# Redesigning a nanobody interface, residue by residue

The target is 2-C-methyl-D-erythritol 4-phosphate cytidylyltransferase from Proteiniclasticum.

Target sequence: MVIGLIVSGGKGLRMGTEVPKQFLPVHGVPILVRTLMAFDEVDSLEALVLVLGRDFIEYFNGLGYTPAKPLYIVEAGEERFSSVRNGLEKAYELDPESAVLIHDGVRPLVSKKIIEDGIAYTRKYGAAACSVALKDTVKSVGKDGFSTGTLERNNYRLIQTPQCFFTKEILSGHKRIQEIDNQVTDDTAVYEAFYGSVYLYEGSYENLKVTTPEDLLLAEAILANREIESCK

Starting nanobody, numbered sequentially along the chain: QVQLQESGGGLVQPGGSLRLSCTASESISSFVAMGWYRQISGKERELVARIYMILGLLDYSDSVKGRFTITRDNTKNTVYLQMNSLKRGDTAVYYCNAYKYENRKEENIWGQGTQVTVSS

This is the structural model for those sequences.
């Protein structure tokens, strides 16, 4: 099976609202629902796993969204790492030989192509994640606030989701790395620790993580422009 | 074909020190992990120490923690095992290992082994 794993375990307090950010609307549709719809459109995905905070499961069910694919809701853990592991355990239960695309629930503007490319590169290389080039010069900085050097930005990429693996390998990596008490930043680092390099494929600057009110405005503008382009 | 060349074994008194070296015929940054295993006479080969290349994670058997240190030098394609406070029970053939993981298939590359003997 190929499974979309949507992670949405956070409280969403960054936006300063009582409603978690993943449920704020963009063009009338909650962010999380738009993310699920983007994955539901991809024919090569066979199931969706949603990791959601326990307190929001009833709220989500009340939205009336029913995807065409089977949807499995799993309770979040205390942190993103444990939330991802919970979702991976469900994916493994469904099919130990599955491939899984781990995706932030607040990245609603991911394209069908980025999802399809993630699947294809996982089959080819064993692990893949979408990424974009750095636009700005990046400086290292000392404690006194003065620059100490300039990165060669052509050697770096900004990592996005989906981050794509075979379920058995990434779940094993999650279990193993927690025993070492390491501070990993994403799922590619978990894979790299035990299995090797991840293929970094082309993402999009439009595939933003919606975390601030400014991100909402940008997401609305991007979506509006896509609607104009689809009429051409 | 990847080749591993080990050196540094020998005879040492209890409480002494030895340093093992393992040089690969290709860049060690291309491996997922490198490390040392040992075979004590009459027993199965067991892990001693391992370094995972990308994050630098270290994995030691309980019997050697605090006494052995694994390090690497990427410019020399070499992994080292510093063995301090050696005990008679550390007497074994020590094997260098390089671990690859490609196309969902494990590959383990072994050195020929080097004898370490701890004897008074």
């Amino acid at each position: 099976m190929v499974i979309g794993l949507i992670v949405s375990g956070g409280k969403g307090l960054r936006m300063g609202t009582e409603v978690p950010k993943q449920f704020l609307p963009v063009h009338g549709v909650p962010i999380l629902v738009r993310t699920l719809m983007a994955f539901d459109e991809v024919d090569s995905l066979e199931a969706l796993v949603l990791v959601l905070g326990r307190d929001f499961i009833e709220y989500f069910n009340g939205l009336g969204y029913t995807p065409a694919k089977p949807l499995y809701i799993v309770e979040a853990g205390e942190e993103r790492f444990s939330s991802v592991r919970n979702g991976l355990e469900k994916a493994y239960e469904l099919d130990p030989e599955s491939a899984v695309l781990i995706h932030d629930g607040v990245r609603p503007l991911v394209s069908k192509k980025i999802i399809e490319d993630g699947i294809a590169y996982t089959r080819k290389y064993g692990a893949a994640a979408c990424s974009v080039a750095l636009k700005d010069t990046v400086k290292s900085v000392g404690k006194d606030g003065f620059s100490t050097g300039t990165l060669e930005r052509n050697n770096y990429r900004l990592i996005q989701t989906p981050q794509c693996f075979f379920t058995k390998e990434i779940l094993s990596g999650h279990k193993r790395i927690q025993e070492i008490d390491n501070q990993v930043t994403d799922d590619t680092a978990v894979y790299e620790a035990f299995y090797g390099s991840v293929y970094l494929y082309e993402g999009s600057y439009e595939n933003l993580k919606v975390t601030t009110p400014e991100d909402l405005l940008l997401a609305e503008a991007i979506l509006a422009n896509r609607e104009i382009e689809s009429c051409k | 074909q990847v080749q591993l060349q080990e050196s540094g074994g020998g005879l040492v008194q209890p409480g002494g020190s030895l340093r093992l070296s393992c040089t690969a015929s290709e860049s060690i940054s291309s491996f997922v992990a490198m490390g040392w295993y040992r075979q004590i006479s009459g027993k199965e080969r067991e892990l001693v120490a391992r370094i995972y290349m990308i994050l630098g994670l270290l994995d030691y058997s309980d019997s050697v923690k605090g006494r052995f240190t694994i390090t690497r030098d990427n410019t020399k394609n070499t992994v080292y095992l510093q063995m301090n406070s050696l005990k008679r029970g550390d007497t074994a053939v020590y094997y260098c290992n390089a671990y690859k993981y490609e196309n969902r298939k494990e590959e383990n590359i072994w050195g020929q082994g080097t004898q370490v003997t701890v004897s008074s």

None of these binders has been made or tested; their structures and binding effects are all predictions.

## CDR2 and the target's I180 and E192

The first design changes L to S at position 57, in the binder's CDR2, where leucine rests against the target's I180 and N182. Predicted affinity falls, so the starting sequence remains the incumbent, our best design so far. Serine cannot be placed with confidence, but a small polar side chain is plausibly a poor partner for the hydrophobic I180.

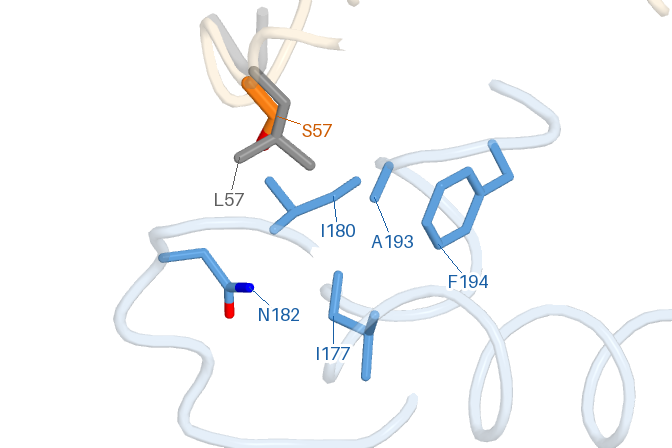
L to S at position 57, with the old side chain in gray, the new one in orange, and target residues including I180 and N182 in blue. Dashes in these pictures mark polar contacts in a single prediction; the text follows the consensus of the predictions, so the two can differ.

Next comes I to Y at position 54, where isoleucine touches the target's E192 and G196. The change is predicted to be harmless, but brings no clear gain and is set aside. Tyrosine meets the target's A189, E192 and A193 and hydrogen bonds to E192, while binder L57 loses touch with target N182. The gains and losses may cancel.

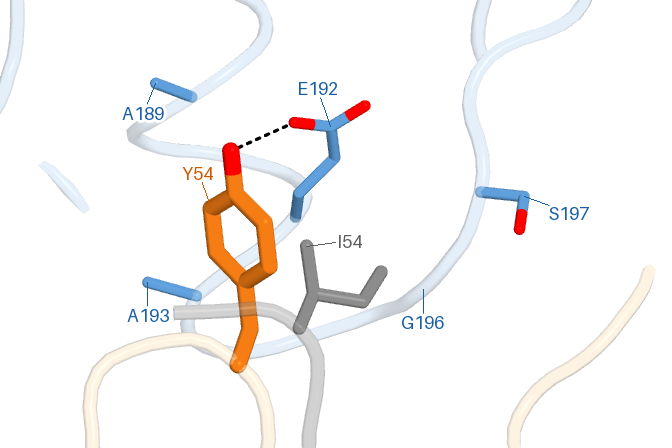
I to Y at position 54, near the target's A189, E192, A193 and G196.

## CDR3 and the target's E169

In CDR3, a design changes Y to R at position 101. The tyrosine lies against the target's E169 and Y195 and hydrogen bonds to E169. Predicted affinity rises, making this the incumbent. Arginine keeps the Y195 contact, forms a salt bridge with E169 and hydrogen bonds to target Y191, while binder R104 gains contact with target G126. The likely benefit is a positive charge, on a side chain long enough to deliver it to the glutamate.

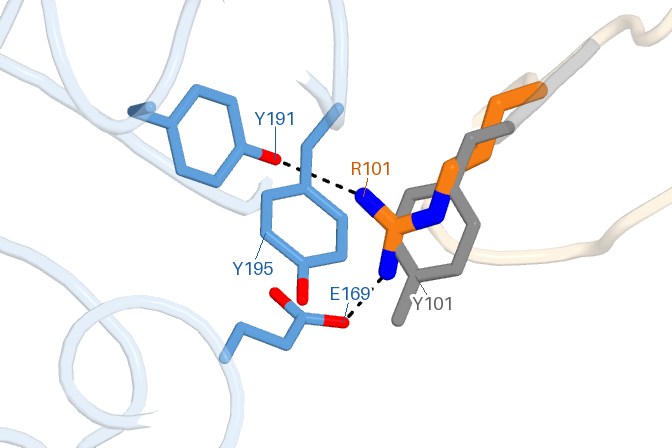
Y to R at position 101, with the target's E169, Y191 and Y195.

## CDR2 along the target's E192 to F194

With R101 in place, the next change is I to K at position 54, again replacing the isoleucine beside target E192 and G196. Predicted affinity is about the same, and the incumbent stays. Lysine touches E192 without forming a salt bridge, a reminder that nearby opposite charges need not pair. Elsewhere, binder D59 gains a salt bridge with target R176 and binder N103 meets target Y125, perhaps offset by binder Y52 and L57 losing target A193.

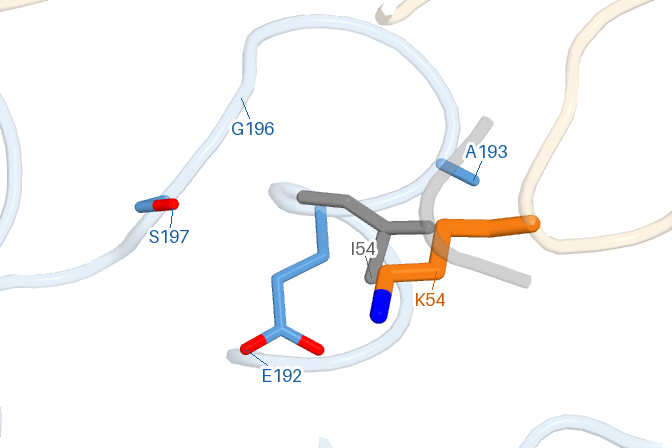
I to K at position 54, beside the target's E192, A193 and G196.

Another design changes Y to K at position 52. This tyrosine hydrogen bonds to the target's R176 and leans on its A193 and F194. Predicted affinity is much lower, and the change is dropped. Lysine has no reliable modelled position. Losing the ring probably costs both hydrophobic packing and a well-placed hydroxyl.

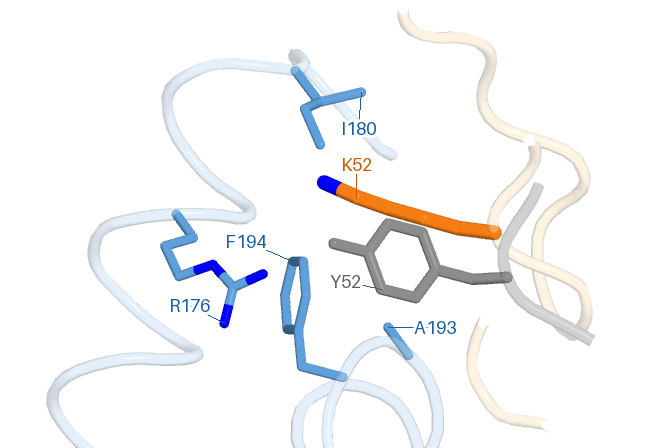
Y to K at position 52, with the target's R176, A193 and F194.

## CDR3 beside the target's K124

The change from N to T at position 103 replaces a residue that only grazes the target's K124. It is predicted to be harmful, so asparagine stays. Threonine brushes target K124 and Y125, and binder L57 loses contact with target A193. These small shifts do not clearly explain the result.

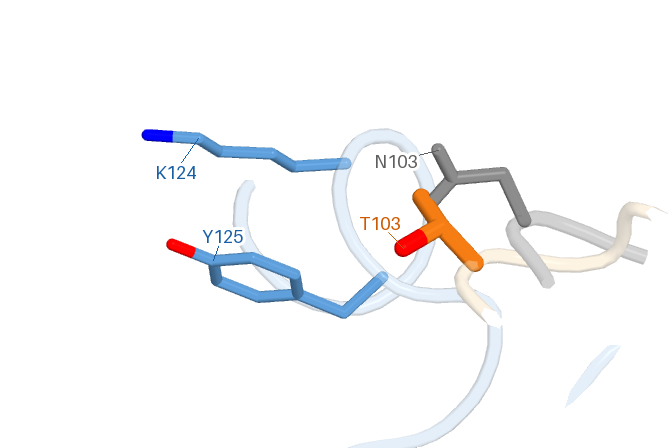
N to T at position 103, next to the target's K124 and Y125.

## CDR2 around the target's A193

The next design changes L to F at position 55, where leucine sits against the target's A189 and A193. Predicted affinity hardly moves, and the incumbent holds. The ring keeps A193 and reaches target I177 and V184, and binder D59 pairs with target R176. However, binder V32, Y52 and I54 lose their respective contacts with target Y195, A193 and G196, though I54 picks up A193. The added bulk seems to redistribute packing without improving it.

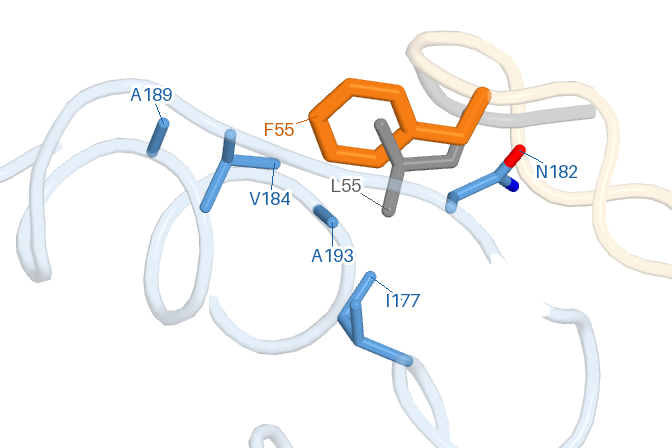
L to F at position 55, with the old binder laid onto the new pose near the target's I177, V184, A189 and A193.

Nearby comes L to V at position 57, whose leucine now touches the target's I180 and A193. Predicted affinity is higher, and V57 joins R101 in the incumbent. Valine keeps the same partners, and binder I54 gains contact with target S197. Taken with the serine result, this suggests that the site favors a hydrophobic side chain, and that a compact one may let the loop settle better.

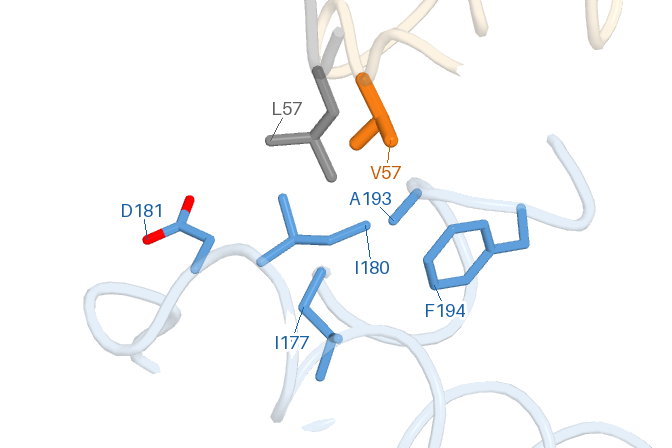
L to V at position 57, near the target's I180, A193 and F194.

## CDR3 at the target's G126 and F166

Changing R to E at position 104 reverses the charge of a side chain lying against the target's G126 and F166. Predicted affinity falls, so arginine is retained. Glutamate leaves those partners and only skims target R123, while binder R101 loses its packing and backbone hydrogen bond with target Y195. Lost packing could be responsible, as could a negative charge in a loop that faces target E169.

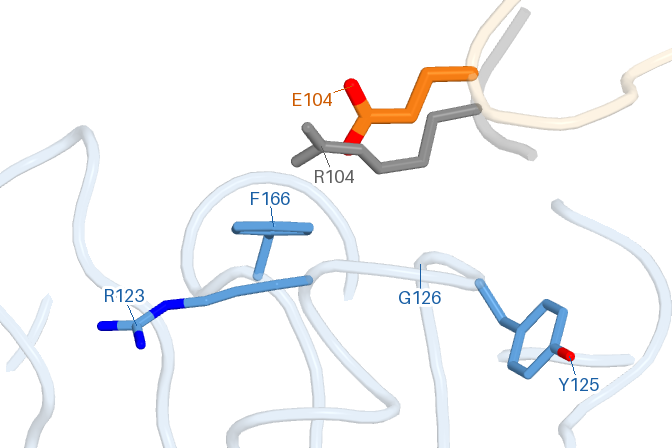
R to E at position 104, with the target's R123, Y125, G126 and F166.

## CDR2 facing the target's E192 and R176

The following design changes I to T at position 54, where isoleucine now contacts the target's E192, G196 and S197. Predicted affinity is essentially unchanged, and the incumbent stands. Threonine touches E192 and hydrogen bonds to its backbone. Binder V32 and V57 gain target F194 and binder D59 pairs with target R176, but hydrogen bonds from binder Y52 to R176 and from binder R101 to target Y195 disappear. Position 54 appears to tolerate quite different chemistries.

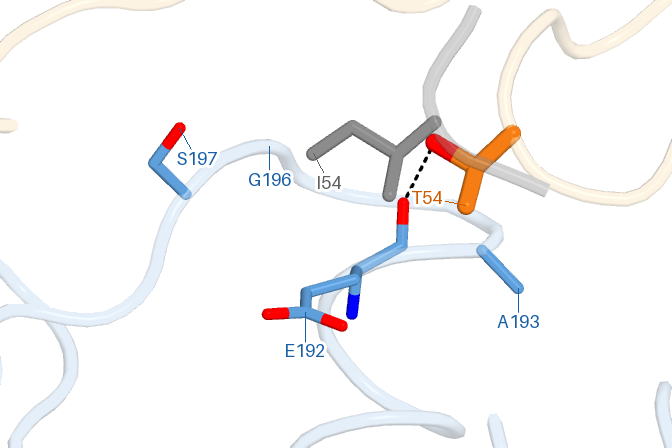
I to T at position 54, beside the target's E192, G196 and S197.

Then comes Y to E at position 52, putting an acid in place of the tyrosine that bonds to target R176 and covers target A193 and F194. This is predicted to be very harmful and is not kept. The glutamate's placement is uncertain. Since either charge fares badly here, the missing aromatic ring is the simplest explanation.

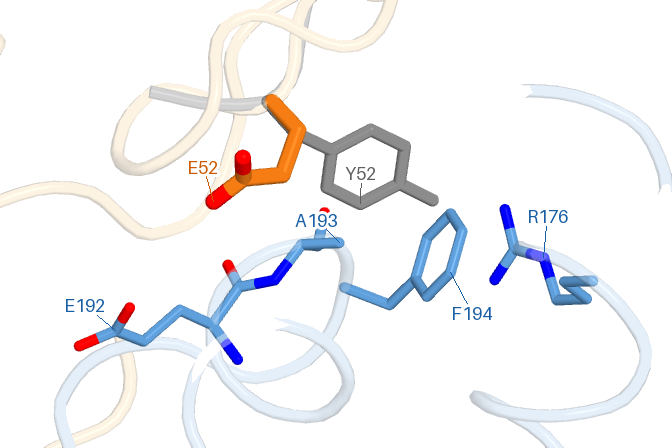
Y to E at position 52, with the variant laid onto the earlier design's pose near the target's R176, E192, A193 and F194.

## The target's loops at Y195 and N182

A further design changes R to V at position 101. The arginine forms a salt bridge with target E169, rests on target Y195 and hydrogen bonds to that tyrosine's backbone. Predicted affinity falls sharply, and R101 stays. Valine scarcely reaches Y195, and packing shifts across the binder's CDR1 and CDR2. Unlike tyrosine or arginine, it has neither the length nor a polar tip to engage E169, which probably accounts for the loss.

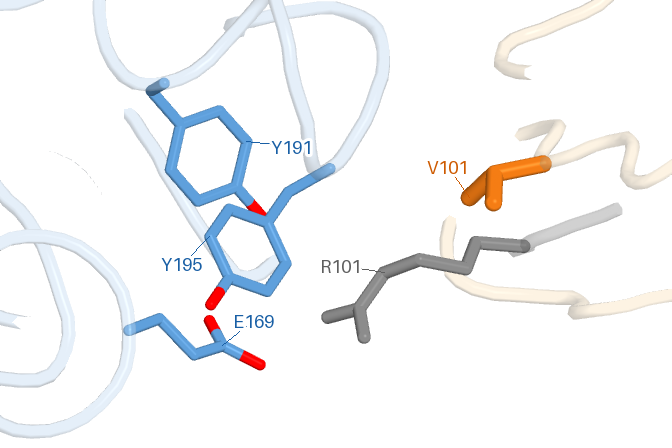
R to V at position 101, with the target's E169, Y191 and Y195.

In CDR2, the change from L to R at position 55 replaces a leucine that touches the target's A193. It is predicted to be helpful, and R55 enters the incumbent. Arginine runs along target A189, E192 and A193 and hydrogen bonds to target N182 and the backbone of Q183. Binder D59 gains a salt bridge with target R176, although binder E106 comes near the like-charged target E169. Phenylalanine brings that same bridge without a net gain, so arginine's own hydrogen bonds are the likelier advantage.

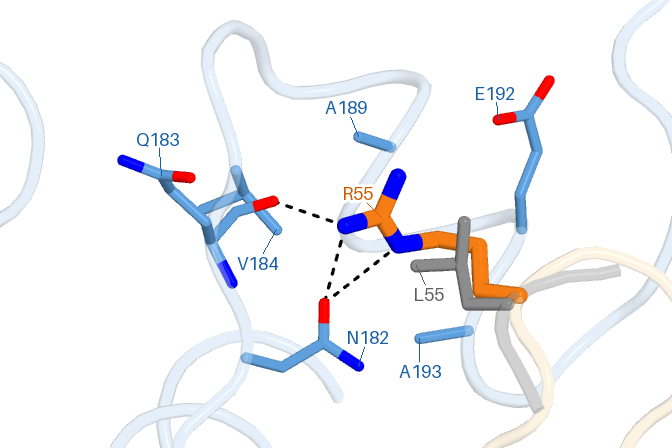
L to R at position 55, among the target's N182, Q183, A189, E192 and A193.

In CDR1, a design changes V to L at position 32, where valine nestles against the target's Y195 and G196. Predicted affinity is lower, so valine remains. Leucine keeps Y195 but trades G196 for target F194. Binder V57 also meets F194, and binder R104 pairs with target E169 as binder E106 moves away, but binder D59 loses its bridge to target R176. The longer side chain may nudge the interface out of its preferred fit, though these mixed contacts leave the cause unclear.

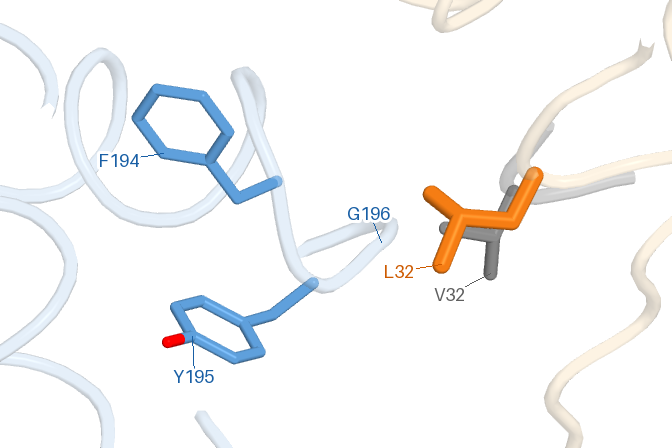
V to L at position 32, against the target's F194, Y195 and G196.

## The whole interface

The best design overall combines Y to R at position 101, L to V at position 57 and L to R at position 55. Its predicted affinity is much higher than the starting nanobody's, with moderate confidence in the modelled interface.

Final sequence: QVQLQESGGGLVQPGGSLRLSCTASESISSFVAMGWYRQISGKERELVARIYMIRGVLDYSDSVKGRFTITRDNTKNTVYLQMNSLKRGDTAVYYCNAYKRENRKEENIWGQGTQVTVSS

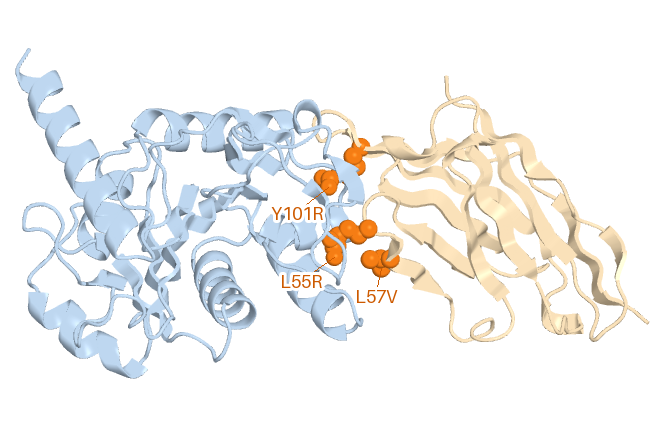
The final complex, with the target in pale blue, the binder in pale orange, and side chains that differ from the start as orange spheres.

The predictions favor a binder anchored by Y52 and R101. Position 52 suits a tyrosine that covers target A193 and F194 and bonds to target R176, while position 101 suits a long, positive side chain that reaches target E169. Around them, the preferred choices are a compact hydrophobic residue at 57, against target I180, and an arginine at 55 that can hydrogen bond to the target's N182 and Q183 loop.

Position 54 accepts tyrosine, lysine or threonine with little predicted effect. The predictions argue against serine at 57, leucine at 32, threonine at 103 and glutamate at 104, and most strongly against trading the ring at 52 for a charge or shortening the arginine at 101 to valine.